# A minibinder against a universal stress protein

Our target was a universal stress protein from an Acidobacteriota bacterium, or possibly one domain of it. The site was a largely hydrophobic surface where helices and loops met the edge of a β-sheet.

Target sequence: MAVFQKILCPVDFSKTSGHAFVYAAAIAQQFEAELILLHVMEDVPLFTAYSGLPAMDVPPEVEKSARKDLERLAASVGAGKAKVQTVIVRGKSHEAVLKYATEHNVDLIVIGKHGRSQLDYWLFGSVTERVIRRAACPVVVVPGPAEAKEAHPARK

Starting binder, 90 residues: DDDDDDRVIIVITFSPDGRRLSVREYDGGRLTREYFFEDDDDGEFRLVDGRFVPSPELARAIAALAEVLSSLAEDGEPIVVFPVRYRLAQ

Here is the predicted structure of the unmutated complex.
């Protein structure tokens, strides 16, 4: 039975989120599910101060570029049974992901591990850690390709 | 099958207050290891005690995901994290 019908995949265009996208697409195809690619445009003080624009506004060129990149990823899923949508929202990444998941009845989140700063035994970035702690649905955490090779000794 | 033998799926579940997490390792859809971490006074999680019995609903969802995720294991081993309320049958 289709356990998962609406899958949310946050994308920040890093290698790790790109790897998470590959997993999300495969899962969506397997379950014939809707796949939502979500990009969160954060209100970063450095970005707004550097651009000279009001703190609450993101330059149209930045949003248009993000939308184009996101739609390129969606198109790369190819012909299949999954329905792919792209969504851009504003706010803090973990809050926006959690809010979207709740408001749209997402039943699976697929997110990159973001193993940048932290301990070997944790292996989670701050956004990912906050999402897995508070999500009301299951979360698939996908390591980056380089992380996966080093973090998992080939064991049988 | 060799594909199943080369894949390990790790499930990490946080308690509602975020102070405890459980880690379960699945190989070919079968639970092989289970252990727990708890947040200490210093804000670090430490391995404490190992035993967790998943609900039938959790086990079924894990098995379903394990099947599709095992086909992707060459790219790494994903972690599936379930909200702790999926085990509130106990």
């Amino acid at each position: 039975m289709a356990v998962f019908q609406k899958i949310l995949c946050p994308v920040d265009f890093s290698k790790t989120s790109g790897h998470a996208f590959v997993y999300a697409a495969a899962i969506a195809q397997q379950f014939e599910a809707e796949l939502i690619l979500l990009h969160v445009m954060e209100d970063v003080p450095l970005f707004t101060a550097y651009s000279g624009l009001p703190a609450m506004d993101v330059p149209p060129e930045v949003e248009k570029s993000a939308r184009k990149d996101l739609e390129r990823l969606a198109a790369s899923v190819g012909a299949g049974k999954a329905k792919v949508q792209t969504v851009i929202v504003r706010g803090k990444s973990h809050e926006a992901v959690l809010k979207y998941a709740t408001e749209h009845n997402v039943d699976l989140i697929v997110i990159g591990k973001h193993g940048r700063s932290q301990l070997d035994y944790w292996l989670f970035g701050s956004v990912t850690e906050r999402v897995i702690r508070r999500a009301a649905c299951p979360v698939v955490v996908v390591p980056g390709p380089a992380e996966a090779k080093e973090a998992h000794p080939a064991r049988k | 099958d060799d594909d199943d033998d080369d894949r390990v799926i790790i499930v990490i579940t946080f308690s509602p207050d975020g102070r405890r997490l459980s880690v379960r390792e699945y190989d070919g859809g079968r639970l092989t290891r289970e252990y727990f971490f708890e947040d200490d006074d210093d804000g670090e999680f430490r391995l404490v005690d190992g035993r967790f019995v998943p609900s039938p609903e959790l086990a079924r969802a894990i098995a379903a995901l394990a099947e599709v995720l095992s086909s992707l294991a060459e790219d790494g081993e994903p972690i599936v994290v379930f909200p702790v309320r999926y085990r509130l049958a106990q």

Every structure and outcome here came from computer prediction, and none was checked by experiment.

In the starting design, the binder's first helix laid Leu65, Val68, Leu69 and Leu72 across the target's Phe4, Tyr23, Ala26, Ile27, Gln30 and Phe31. The binder's fifth strand ran alongside the target's sheet, with Ile79 and Val81 making backbone hydrogen bonds to Val141 and Val139. Just beyond, the binder's Phe82, Pro83 and Tyr86 gathered around the target's Pro138. This design served as the first lead, and each substitution was made on the current lead and compared with it.

## The pairing strand and nearby loops

We began with I79P, and per the model, binding moved downward. The binder's Ile79 had packed against the target's Phe124 and paired its backbone with Val141. With proline there, the model could not place the binder reliably. Proline lacks an amide hydrogen and restricts the backbone, which may have disturbed the strand pairing.

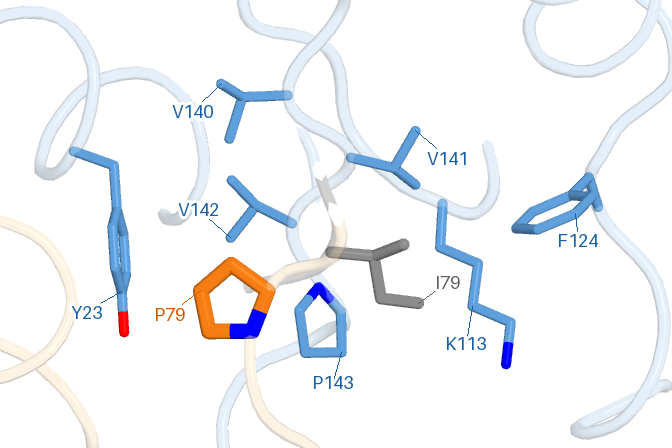
I79P near the target's Phe124 and Val141, with the old side chain in gray, the new one in orange and target residues in blue. Each close-up shows one of several predicted models, with close polar atoms joined by dashes; the text goes by what most predictions agree on, which may be fewer bonds.

With E77A, the binder was predicted to track the current lead closely. Glu77, in the same strand, only grazed the target's Pro143, and alanine did likewise, although the binder's placement shifted.

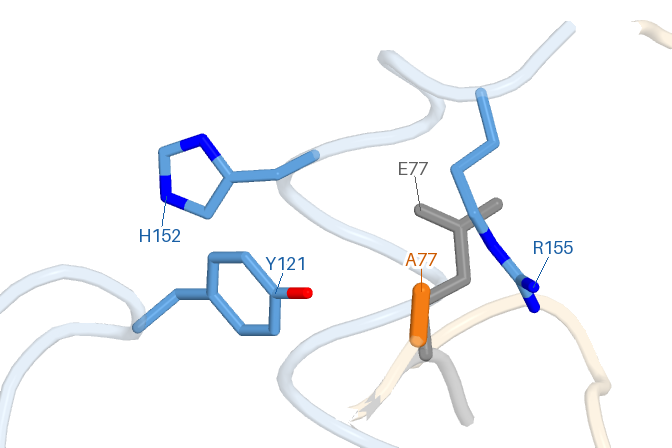
E77A with the target's Tyr121, His152 and Arg155.

The computed effect of E77D on binding was neutral. Aspartate kept the negative charge on a shorter side chain and made the same glancing contact with the target's Pro143.

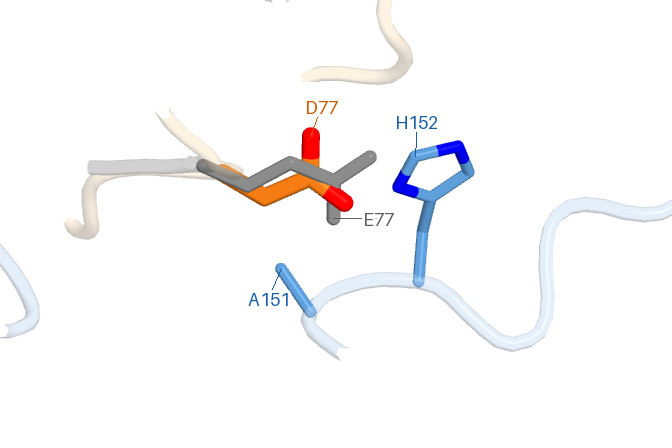
E77D with the target's Ala151 and His152.

Taking on E77S brought no change in predicted binding. Serine also just brushed the target's Pro143, while elsewhere the binder's Arg7 gained packing on Arg133 and hydrogen bonds to the backbone of Arg133 and Ala135. In this lead, position 77 apparently needed neither length nor charge.

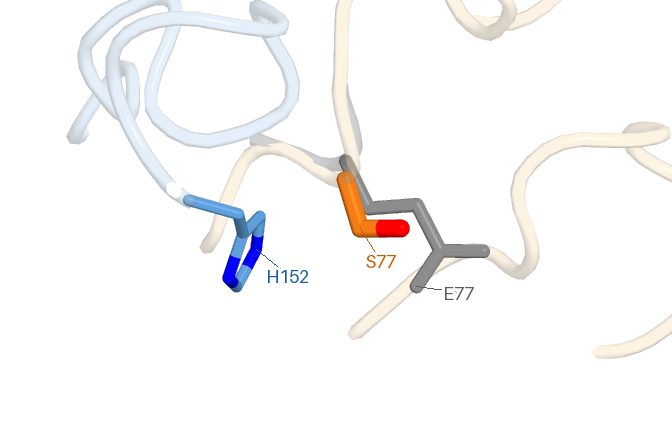
E77S with the target's His152.

After D5V, modelled binding moved neither up nor down. Neither aspartate nor valine in the binder's N-terminal loop kept in touch with the target. The binder's Arg7 again picked up contacts, with the target's Arg133 and the backbone of Arg134, to no evident benefit.

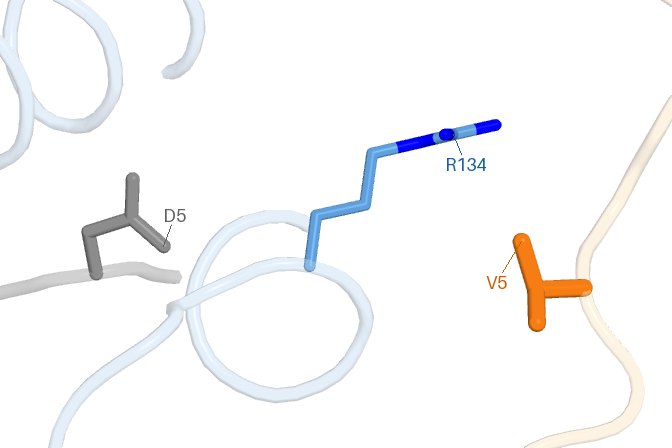
D5V near the target's Arg134, with the old binder laid onto the new pose.

With P78V, the binder was expected to outbind the current lead by a wide margin. Pro78, in the pairing strand, had packed against the target's Tyr23, whereas valine only skimmed Val140. But the binder shifted, and its Ile79 gained packing on the target's Val141. Valine is β-branched and well suited to strands, so the gain plausibly came from a better-seated backbone rather than from its own contacts. This design became the current lead.

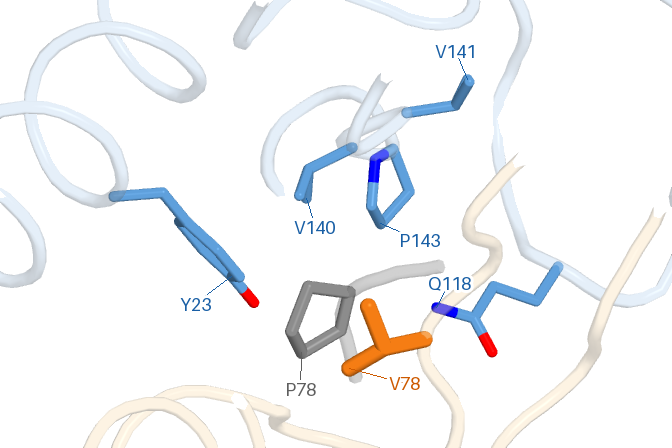
P78V with the target's Tyr23, Val140, Val141 and Pro143.

The predicted effect of I79P, tried on this new lead, was neutral. Isoleucine had packed on the target's Tyr121 and Val141. Proline kept the Val141 packing and a backbone hydrogen bond to it, presumably through its carbonyl. The binder shifted again, with its Val78 reaching the target's Tyr23, while its Ile9 left Trp122 and its Leu72 lost a backbone hydrogen bond to Tyr23. The cost of proline seemed to depend on its surroundings.

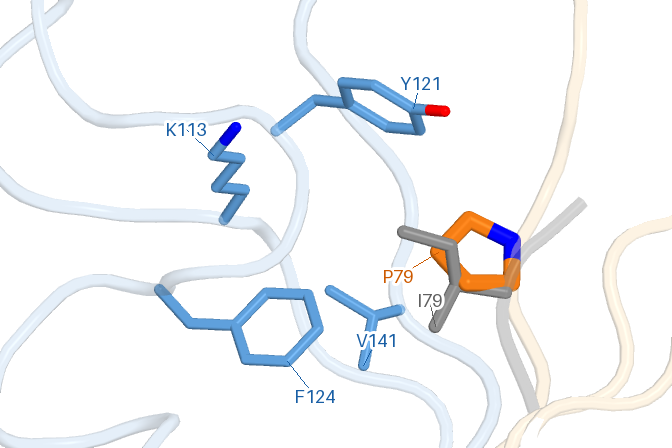
I79P with the target's Lys113, Tyr121, Phe124 and Val141.

Adopting E74I left computed binding about the same. Glu74, in the loop before the pairing strand, had brushed the target's Tyr23, Ala146 and Lys149. Isoleucine packed against the Tyr23 ring, as did the binder's Val78. However, the binder's Leu72 lost its hydrogen bond to Tyr23, and its Ile79 lost packing on Val141, so gains and losses may have cancelled.

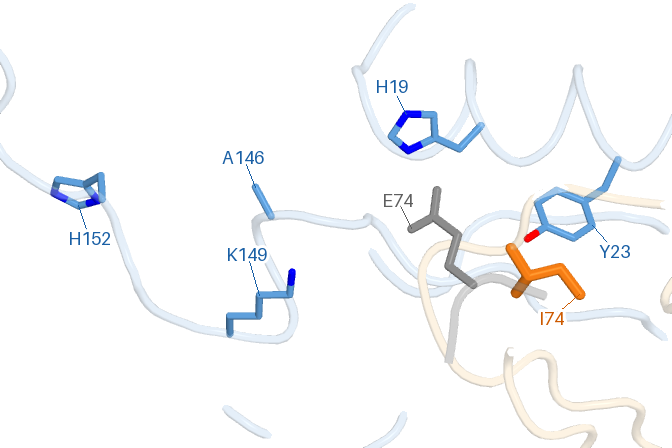
E74I with the target's His19, Tyr23, Ala146 and Lys149.

After R7N, predicted binding moved upward. The binder's Arg7 had packed against the target's Arg133, putting positive charges close together. Asparagine instead formed hydrogen bonds to the backbone of the target's Ile132 and Ala135. A short, neutral amide probably suited this spot because it could engage the backbone without the repulsion. The current lead now carried P78V+R7N.

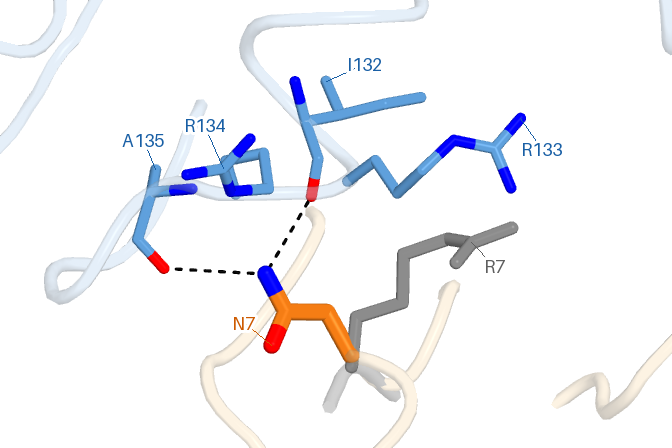
R7N with the target's Ile132, Arg133, Arg134 and Ala135.

## The first helix, the strand and the Pro138 patch

With F82H, the binder was predicted to underperform the current lead badly. Phe82, at the end of the pairing strand, had packed on the target's Pro138, which histidine hardly reached. The binder also lost Asn7's hydrogen bond to the target's Ala135, Ala64's packing on Val3 and Val80's packing on Val140. The smaller, more polar ring was likely a poor cover for this hydrophobic patch.

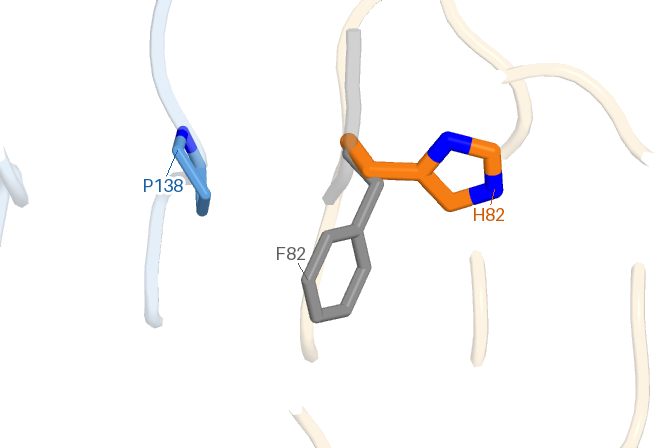
F82H with the target's Pro138.

The modelled effect of E67R on binding was positive. In the binder's first helix, glutamate and arginine alike only grazed the target's Gln30, though the binder's Leu72 gained packing on Ala26. The charge reversal may have helped the helix settle, but the contacts offered little explanation. We carried P78V+R7N+E67R forward as the current lead.

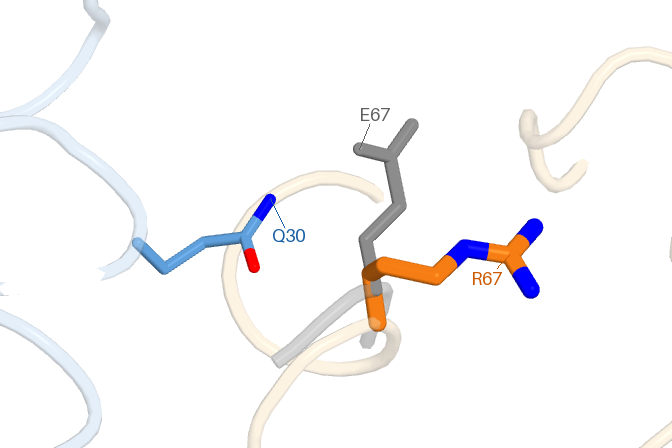
E67R with the target's Gln30.

When this lead took on I79P, the result was a large loss of predicted binding. Proline kept both the backbone hydrogen bond and the packing that isoleucine had with the target's Val141, so the contacts did not account for the drop. Across the backgrounds tried, proline here was tolerated at best and never helped.

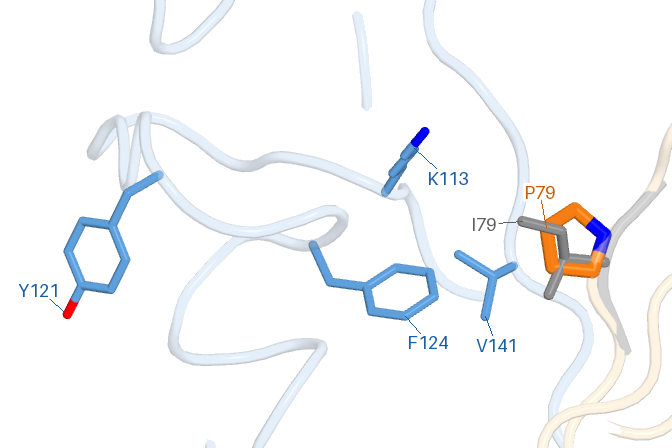
I79P beside the target's Val141, with Lys113, Tyr121 and Phe124.

After F82M, computed binding moved downward. Methionine still packed on the target's Pro138, but the binder's Val80 lost its packing on Val140, as it had with histidine. Hydrophobicity alone seemed insufficient. Phenylalanine, being flat and rigid as well as nonpolar, may have fitted against the proline ring in a way that neither replacement could.

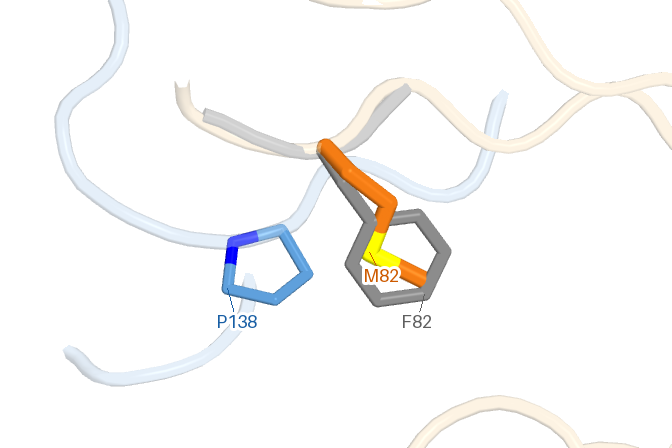
F82M with the target's Pro138.

## The Trp122 flank and the binder's periphery

With Y26F, the binder was expected to keep pace with the current lead. Tyr26, in the binder's second strand, packed against the target's Trp122, and phenylalanine did the same. The ring appeared sufficient for this contact, with the hydroxyl adding little.

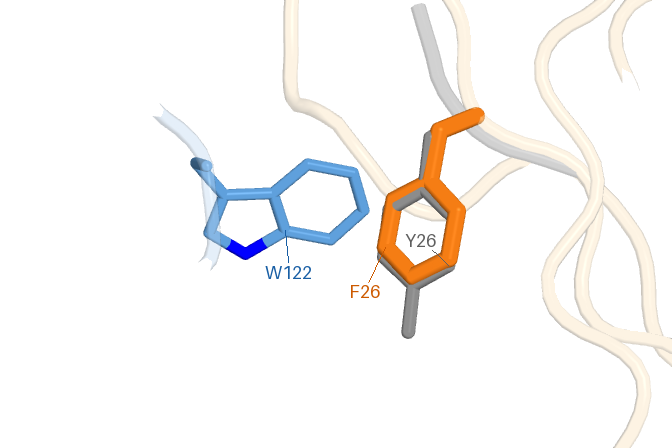
Y26F with the target's Trp122.

The predicted effect of P54M on binding was strongly negative. Neither residue in this binder loop made lasting contact with the target, so the interface gave no explanation. Proline may have stiffened the loop leading toward the first helix and thereby supported the binder's own fold.

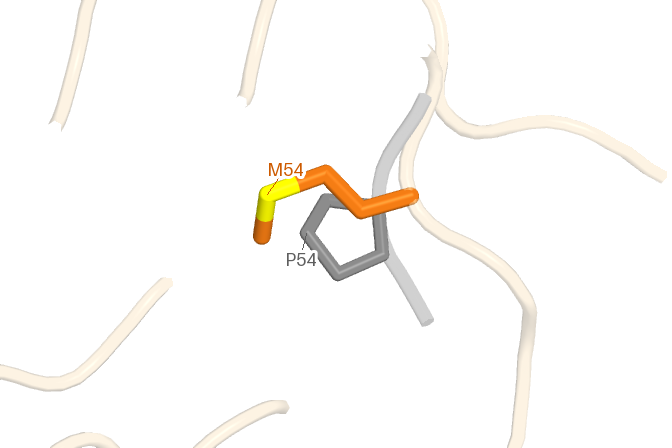
P54M, with no target residue close enough to be drawn.

Taking on Y86H brought a loss of modelled binding. Tyr86, in the binder's second helix, had packed on the target's Pro138, while histidine kept no steady hold on the target. As at position 82, this patch seemed to prefer a larger, more hydrophobic ring.

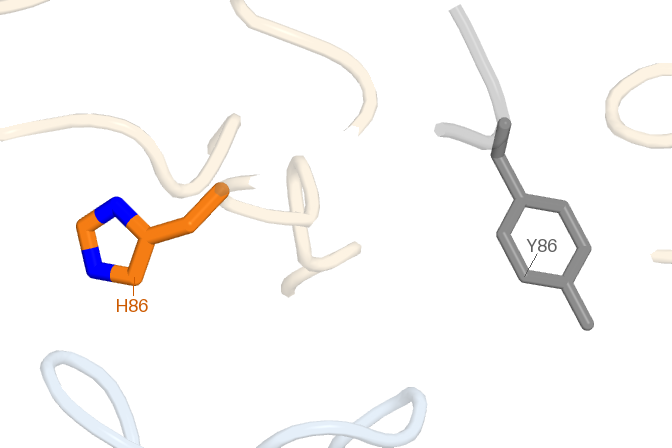
Y86H, with the old binder laid onto the new pose and no target residue near enough to draw.

After D75G, predicted binding moved neither up nor down. Neither aspartate nor glycine, in the loop after the binder's first helix, stayed in contact with the target. The binder's Leu72 lost its backbone hydrogen bond to the target's Tyr23, again without an apparent net cost.

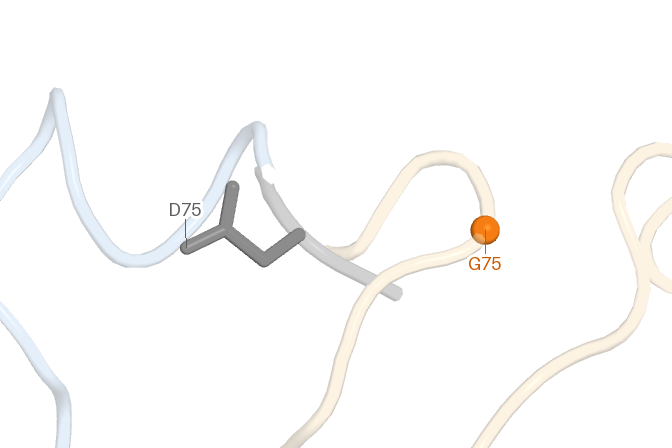
D75G, with the old binder laid onto the new pose and no target residue in drawing range.

With G29D, computed binding stayed close to that of the current lead. Gly29, in a binder loop, had no consistent target contact, and aspartate merely brushed the target's Trp122, probably too lightly to matter.

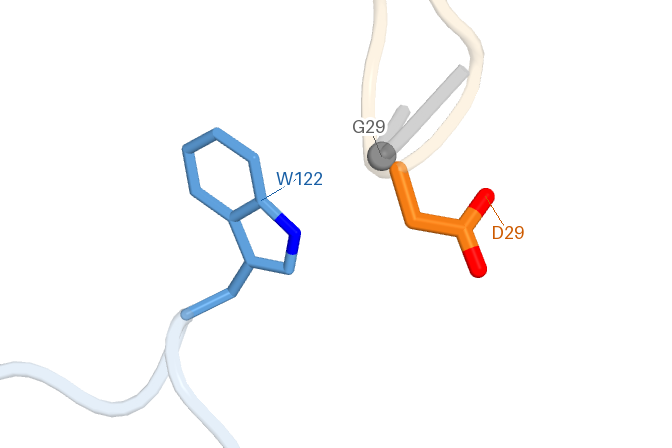
G29D with the target's Trp122.

## The interface as a whole

The best design carried P78V+R7N+E67R. It was predicted to bind far better than the starting design, and its interface was modelled with confidence.

Final binder: DDDDDDNVIIVITFSPDGRRLSVREYDGGRLTREYFFEDDDDGEFRLVDGRFVPSPELARAIAALARVLSSLAEDGEVIVVFPVRYRLAQ

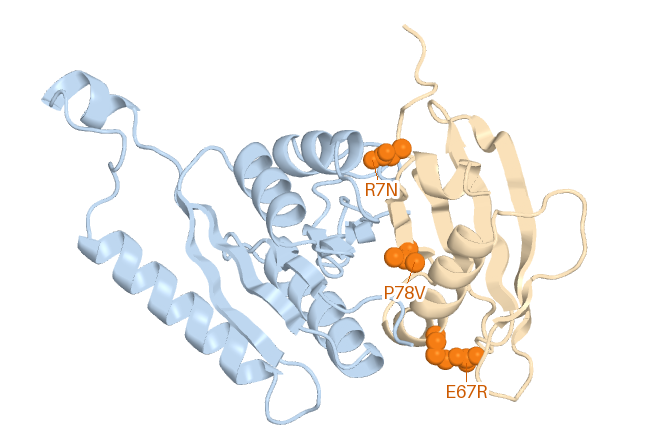
The final complex, with the target in pale blue, the binder in pale orange and side chains that differ from the start as orange spheres.

So what did this target want? The predictions favored a strand paired with its Val139 and Val141, with valine rather than proline at binder position 78 and hydrophobic side chains at 79 through 81. Around the target's Pro138, they favored the large aromatic rings of Phe82 and Tyr86, with Pro83 alongside. Near the target's Arg133, they favored a neutral asparagine at binder position 7 that could hydrogen-bond to the neighboring backbone.

The helical face rested on the binder's nonpolar Ala64, Leu65, Val68, Leu69 and Leu72, which were never varied, and arginine was preferred to glutamate at 67. The target's Trp122 met the binder's Ile9 and either tyrosine or phenylalanine at 26. Binder positions 5, 29, 74, 75 and 77 tolerated the substitutions tried, although Glu77 hydrogen-bonded to the target's Tyr121 in the final model and was not retested there.

The predictions argued against proline at binder positions 78 and 79, histidine at 82 or 86, methionine at 82, and a positive charge beside the target's Arg133. They also favored keeping the binder's Pro54, even though it made no steady contact with the target.